# Changing a nanobody against a SUI1 domain-containing protein

The target, a SUI1 domain-containing protein from Dinophyceae: MDFAGFEGGGGFDKSDADSNKVHIRMQQRNGRKSWTTVAGFPESVRLPKTGTVLAVDFDKILRALKKTFKTNGVLIKDAEHGSVIQLQGDIRKEVAEFLIEVTAIITKDKVMVHGA

The starting nanobody: EVQLVESGGGTVQPGGSLRLSCEVSGTISRSRNMGWDRQAPGKQRELVATILKEVIPLYADSVKGRFAISRDKDKNTVYLEMNNLKPEDTAVYYCDVQSKSILSDDDPHSWGQGTQVTVSS

Predicted complex (target, then binder):
């Protein structure tokens, strides 16, 4: 019961892969509205050679997504999940491909697209 | 082989501004990231700004809000606008071409001779 996540003492830093993944979901509301959410995208990047930390500009990512997919969107700040990107429409796959290809910060194995 | 030529350095007062330019010659993959490093005397070289695939700028915390990186549409020129300069910004600034992923341990493919920026009181 109190398995508290403190049991991840393996030698691999990726033992918590699901918690370290980017989650892309669709939410459908009354009236045929839907939106795509992106949670867990890294807020910063640490360079392995120097240890330098670079901040990720979520406003620029949001702007690029809105322009590319000709849709509306917002950033939602959440204490548990960090910055969450919300876009109108069901564009989960397209958003995943954009984040992988354009940012190159995350790889395909780090992205979960829910509810295909 | 790629050659990078930096320009635009100089001496300015604290609070001043400079614009660095980097002209790139040779063949570079379009998927490469480009950025600016700096090295002050007695310090390690540090990446201060990079632009991912012409779209997403990233900045070190020490320069965020003061520096702006941009890349020309033709991808052969990279700029660094530096505003509100401080004495701790004094360094040789290098333009570089970085690996496809900034998470890679690979060194940059190449960098130029550098341009001196001096912020004197």

The site spans target strands (V45 to L47, V53 to V56), helical residues (K60, I61, A64, F98, E101 to T103) and neighboring loops. At the start, the binder's CDR2 lies across the strand and helix surfaces, while CDR3 reaches target V45, L47, P48 and K49.

All structures and outcomes here are computed, not measured. Numbering runs sequentially along each chain, without an antibody scheme. Each step changes the binder and is compared with the reference, the best design so far.

## Step 1: P57->A/K100->R

P57->A/K100->R leaves the nanobody a stronger predicted binder, and this becomes the reference. In CDR2, P57 rests against target K60, whereas A57 forms a backbone hydrogen bond with target D57. Alanine has the backbone NH that proline lacks, a plausible source of the gain, though neither change is tested alone. CDR3 position 100 only grazes target A104 either way.

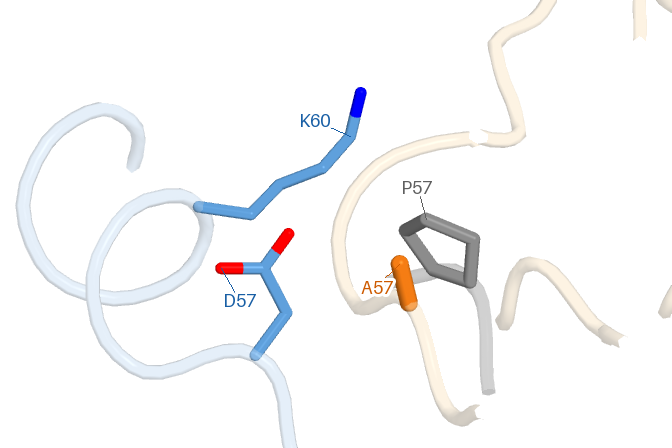
P57->A near target D57 and K60, with the old side chain gray, the new one orange and target residues blue. Here and below, any dashes link polar atoms that lie close in one sampled model; some don't hold up in repeat predictions, and the text doesn't count them.

## Step 2: R100->Y

Computationally, the binder carrying R100->Y binds comparably to the reference, which stays. Arginine only brushes target A104 and tyrosine makes no lasting contact, so this position seems to contribute little here.

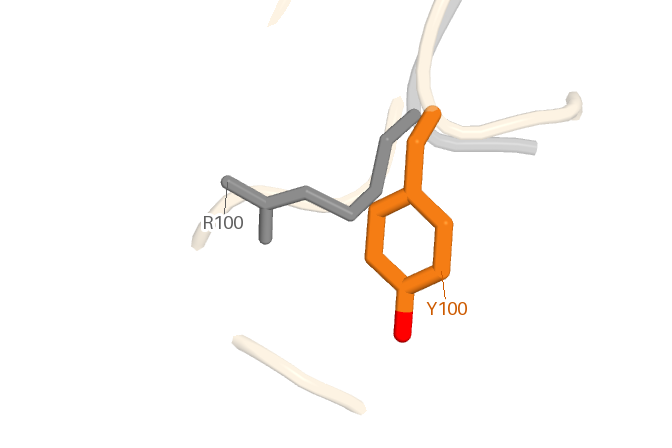
R100->Y, with no target residue close enough to be drawn.

## Step 3: I56->E/Y59->H

Checked in silico, I56->E/Y59->H looks like a large downgrade and is dropped. The variant cannot be placed reliably on the target. In the reference, binder I56 sits against target I61 and T103, and binder Y59 pairs its backbone with target A55. A carboxylate in isoleucine's greasy setting is probably costly, but the two effects are mixed.

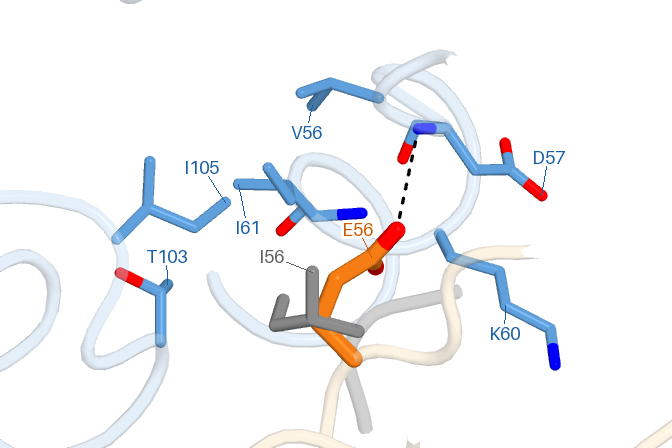
I56->E with target V56, D57, K60, I61, T103 and I105.

## Step 4: L52->F

For the L52->F variant, predicted binding is far stronger than that of the reference, which it replaces. In CDR2, leucine leans on target I105, while phenylalanine only skims target V102, T103 and A104. Those light contacts hardly explain the gain. Nearby, however, binder I51 now meets target K60, and binder V55 reaches target A64 and F98, so the ring may help the whole loop settle against the helices.

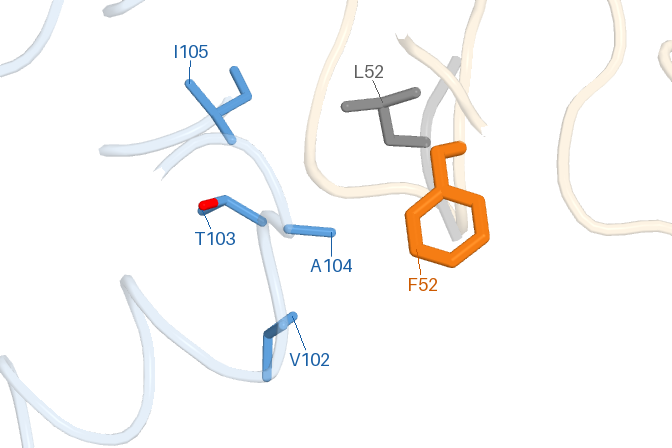
L52->F with target V102, T103, A104 and I105.

## Step 5: Y59->H

Y59->H comes out worse than the reference in predicted binding and is not kept. Histidine preserves the backbone bond to target A55 but loses tyrosine's packing and hydrogen bond with target D57. Binder I69 also loses its backbone bond to target K60. The smaller ring apparently cannot reproduce tyrosine's fit.

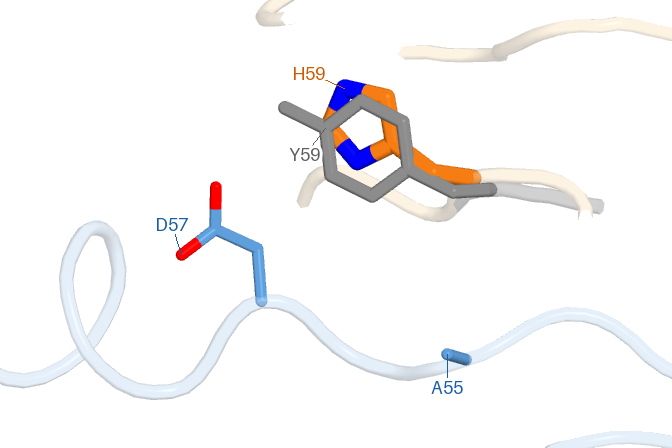
Y59->H with target A55 and D57.

## Step 6: V55->F/L103->S

The binder with V55->F/L103->S is predicted to underperform the reference and is set aside. F55 touches the same target residues as valine (A64, F98 and V102), while binder I51 loses target K60. In CDR3, serine gives up leucine's close fit against target V45. Crowding at 55 or lost hydrophobic contact at 103 could each be responsible.

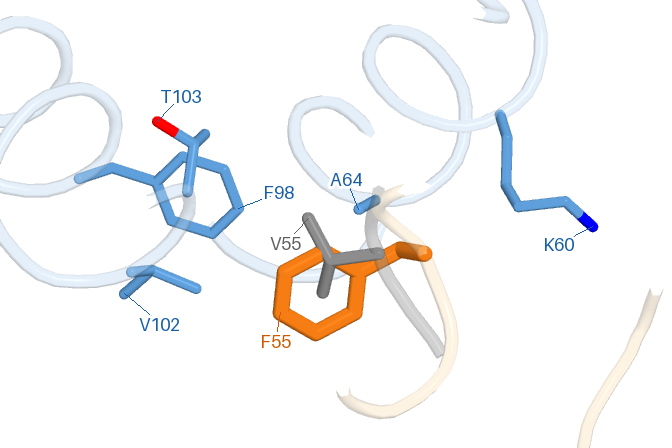
V55->F with target K60, A64, F98, V102 and T103.

## Step 7: I51->F

I51->F leaves a much weaker binder in the prediction, so the reference stands. Isoleucine nestles against target K60, which phenylalanine scarcely reaches. Binder L58 and L103 also lose target V45, and binder Y59 loses its hydrogen bond to target D57. Such scattered losses suggest that the ring shifts how the binder sits.

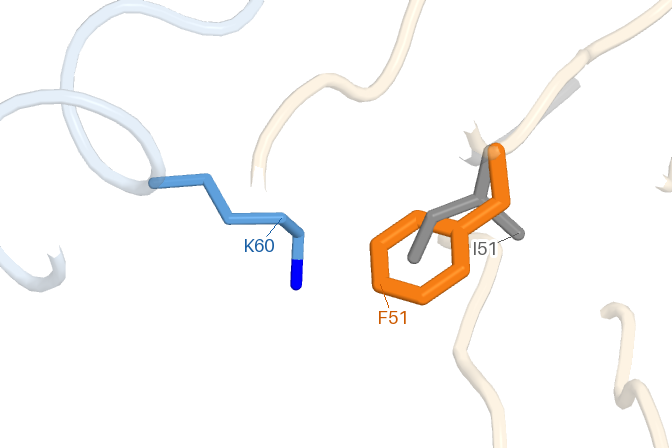
I51->F beside target K60.

## Step 8: L58->R

Computationally, the binder carrying L58->R compares very unfavorably with the reference and is discarded. CDR2's L58 covers target V45, L54 and V56, a hydrophobic patch on the strands. With arginine, no dependable binding arrangement emerges, probably because this patch offers nothing to compensate for burying a charge.

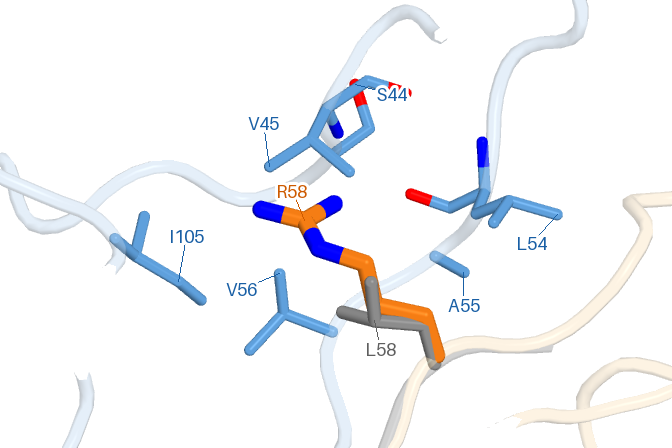
L58->R laid onto the earlier design's pose, with target S44, V45, L54, A55, V56 and I105.

## Step 9: I102->G/D105->E

Checked in silico, I102->G/D105->E looks like a downgrade, and the reference holds. Glycine removes the light contact of binder I102 with target L47 and T103. E105 retains aspartate's hydrogen bonds to target K49 and T50 and adds contact with target P48. Elsewhere, binder V55 loses target F98 and V102, and binder L58 loses target V45. A floppier CDR3 is one possible cause, but neither change is isolated.

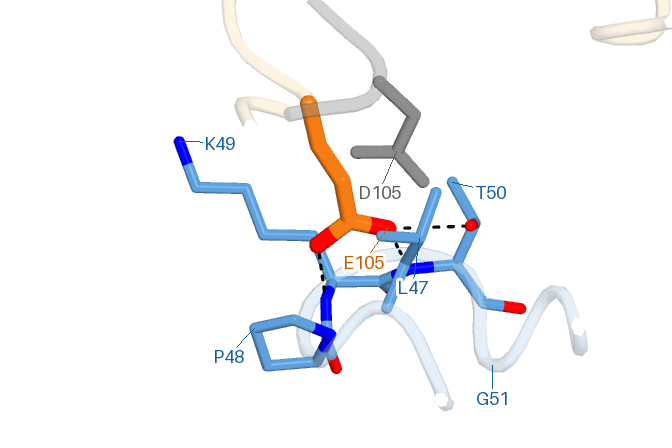
D105->E with target L47, P48, K49, T50 and G51.

## Step 10: V55->G/I56->L

For the V55->G/I56->L variant, modelled binding is far weaker than that of the reference, and it goes no further. Its position on the target is uncertain. Glycine strips away the side chain that meets target A64, F98 and V102, while leucine reshapes the one against target I61, T103 and I105. Losing valine seems the more drastic change, although the pair cannot be separated.

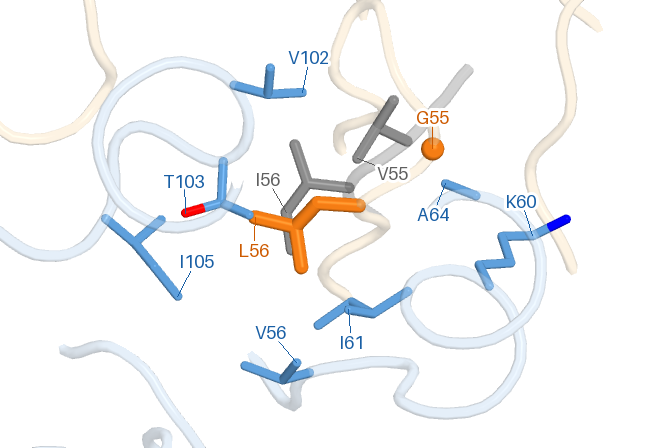
I56->L and V55->G with target V56, K60, I61, A64, V102, T103 and I105.

## Step 11: Y59->K

Y59->K comes out far worse than the reference in predicted binding and is rejected. Lysine keeps the backbone bond to target A55, still lies against target D57 and even forms a salt bridge with it. The contacts do not explain so large a loss. Together with the histidine result, it suggests that tyrosine's shape matters more than charge pairing.

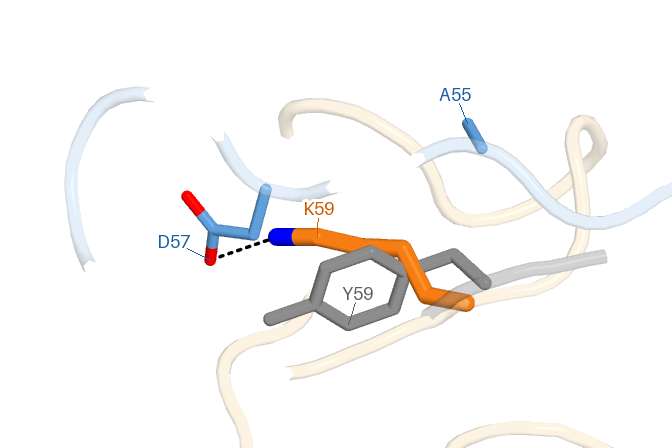
Y59->K with target A55 and D57.

## Step 12: I56->F/Q98->R

The binder with I56->F/Q98->R is predicted to outbind the reference and takes its place. F56 keeps isoleucine's contacts with target I61, T103 and I105 and extends to target F41 and V56. Binder K53 gains a salt bridge with target E101, while binder D105 lets go of target L47 and K49. Fuller hydrophobic packing may help. CDR3 position 98 has no persistent target contact before or after, but an indirect effect remains possible.

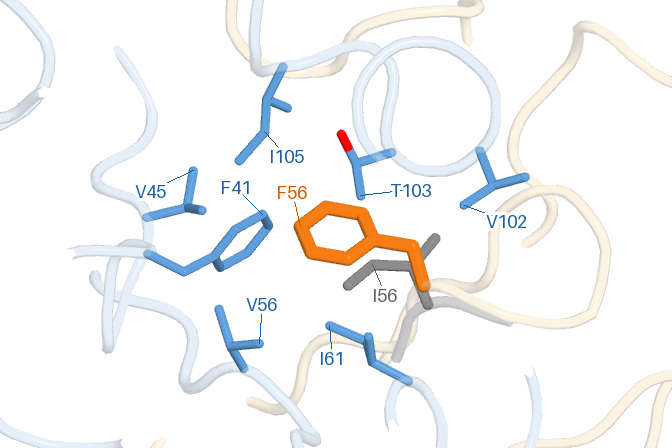
I56->F with target F41, V45, V56, I61, V102, T103 and I105.

## Step 13: F52->Y

F52->Y leaves an equally good predicted binder, so phenylalanine stays. Both rings lie against target V102, T103 and A104, and the added hydroxyl appears to be tolerated without offering anything.

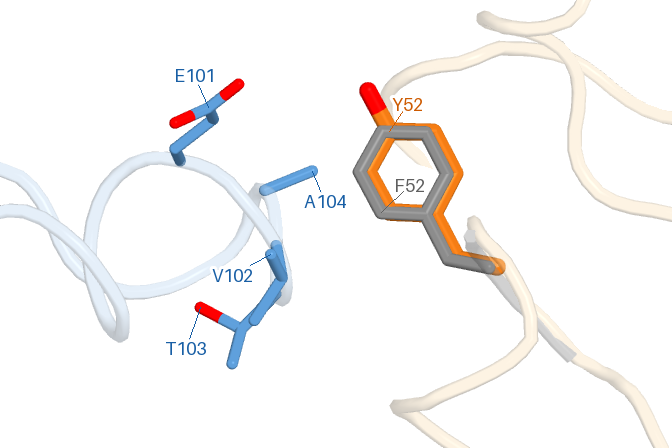
F52->Y with target E101, V102, T103 and A104.

## Step 14: F56->L/D105->N

Computationally, the binder carrying F56->L/D105->N binds about as well as the reference, which is retained. Leucine holds on to target T103 and I105 but loses target F41, V56 and I61. N105 grazes target K49, where aspartate has no stable contact. Unless asparagine compensates, the ring's extra reach is dispensable, a reason not to credit F56 alone for step 12.

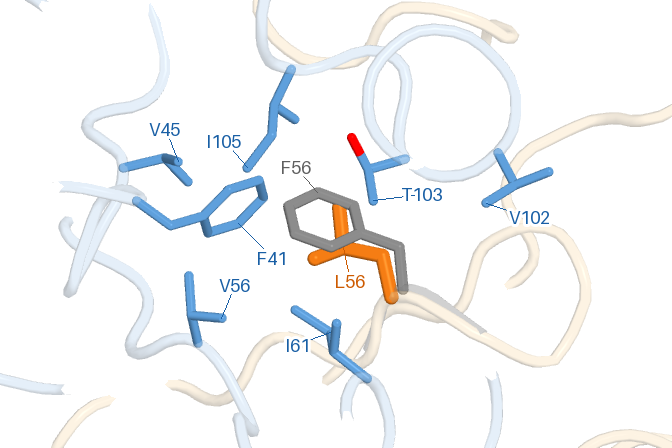
F56->L with target F41, V45, V56, I61, V102, T103 and I105.

## Step 15: L58->E/R100->H

Checked in silico, L58->E/R100->H looks like a severe downgrade and is abandoned. No trustworthy complex is predicted. The reference has binder L58 on target V45, L54 and V56, and binder R100 on target A104. Since position 100 accepts tyrosine in step 2, while a charge at 58 is very costly in step 8, glutamate is the likelier cause.

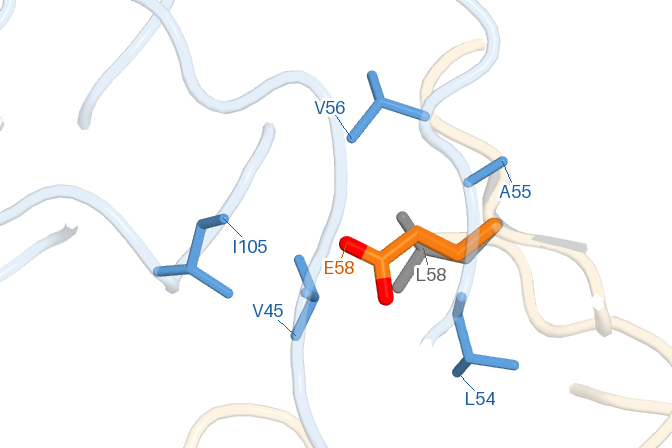
L58->E laid onto the earlier design's pose, with target V45, L54, A55, V56 and I105.

## Step 16: D106->F

For the D106->F variant, predicted binding is on par with that of the reference, which remains. In CDR3, D106 touches target L47 and K49 and hydrogen bonds to the latter's backbone, whereas phenylalanine finds no lasting partner. Binder D105 takes over similar contacts, perhaps offsetting this, even though binder L103 loses target V45 and binder D107 loses its packing on target K49.

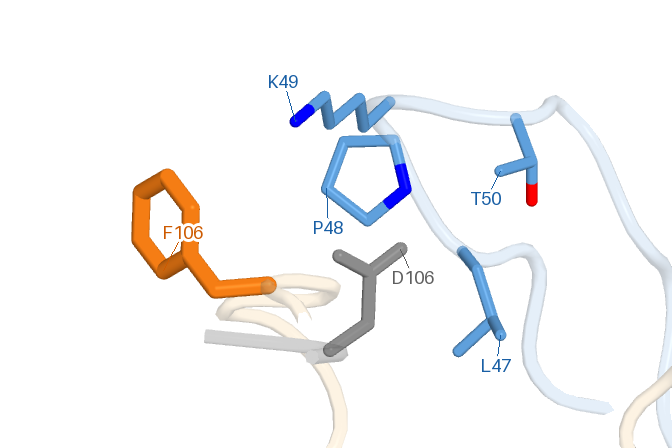
D106->F with target L47, P48, K49 and T50.

## The resulting design

The best design is the one from step 12: EVQLVESGGGTVQPGGSLRLSCEVSGTISRSRNMGWDRQAPGKQRELVATIFKEVFALYADSVKGRFAISRDKDKNTVYLEMNNLKPEDTAVYYCDVRSRSILSDDDPHSWGQGTQVTVSS

It carries L52->F/I56->F/P57->A/Q98->R/K100->R. Its modelled interface is confident, and its predicted binding is far better than that of the start.

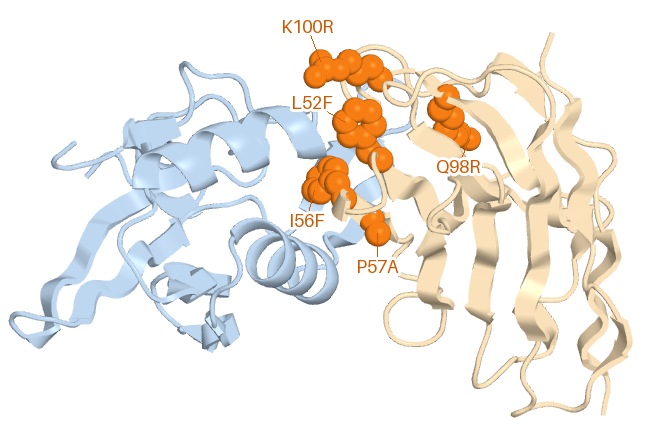
The whole final complex, with the target pale blue, the binder pale orange and side chains that differ from the start as orange spheres.

## What this target wants

The predictions favor an interface carried by a largely hydrophobic CDR2. They prefer isoleucine at binder position 51 against target K60, an aromatic ring at 52 beside target V102 to A104, and leucine at 58 on target V45, L54 and V56. With less certainty, since these change only in pairs, they favor valine at 55 against the helices and phenylalanine or leucine at 56.

Polar contacts complete the modelled fit. Binder A57 and Y59 make backbone bonds to target D57 and A55 respectively, the Y59 side chain also engages target D57, and binder K53 pairs with target E101. In CDR3, the predictions lean toward keeping I102 and L103 near target L47 and V45, with an aspartate available for target K49. Positions 100, 105 and 106 look more forgiving.

They disfavor charge at binder position 58 and probably 56, phenylalanine at 51, histidine or lysine at 59, and possibly glycine at 55 or 102.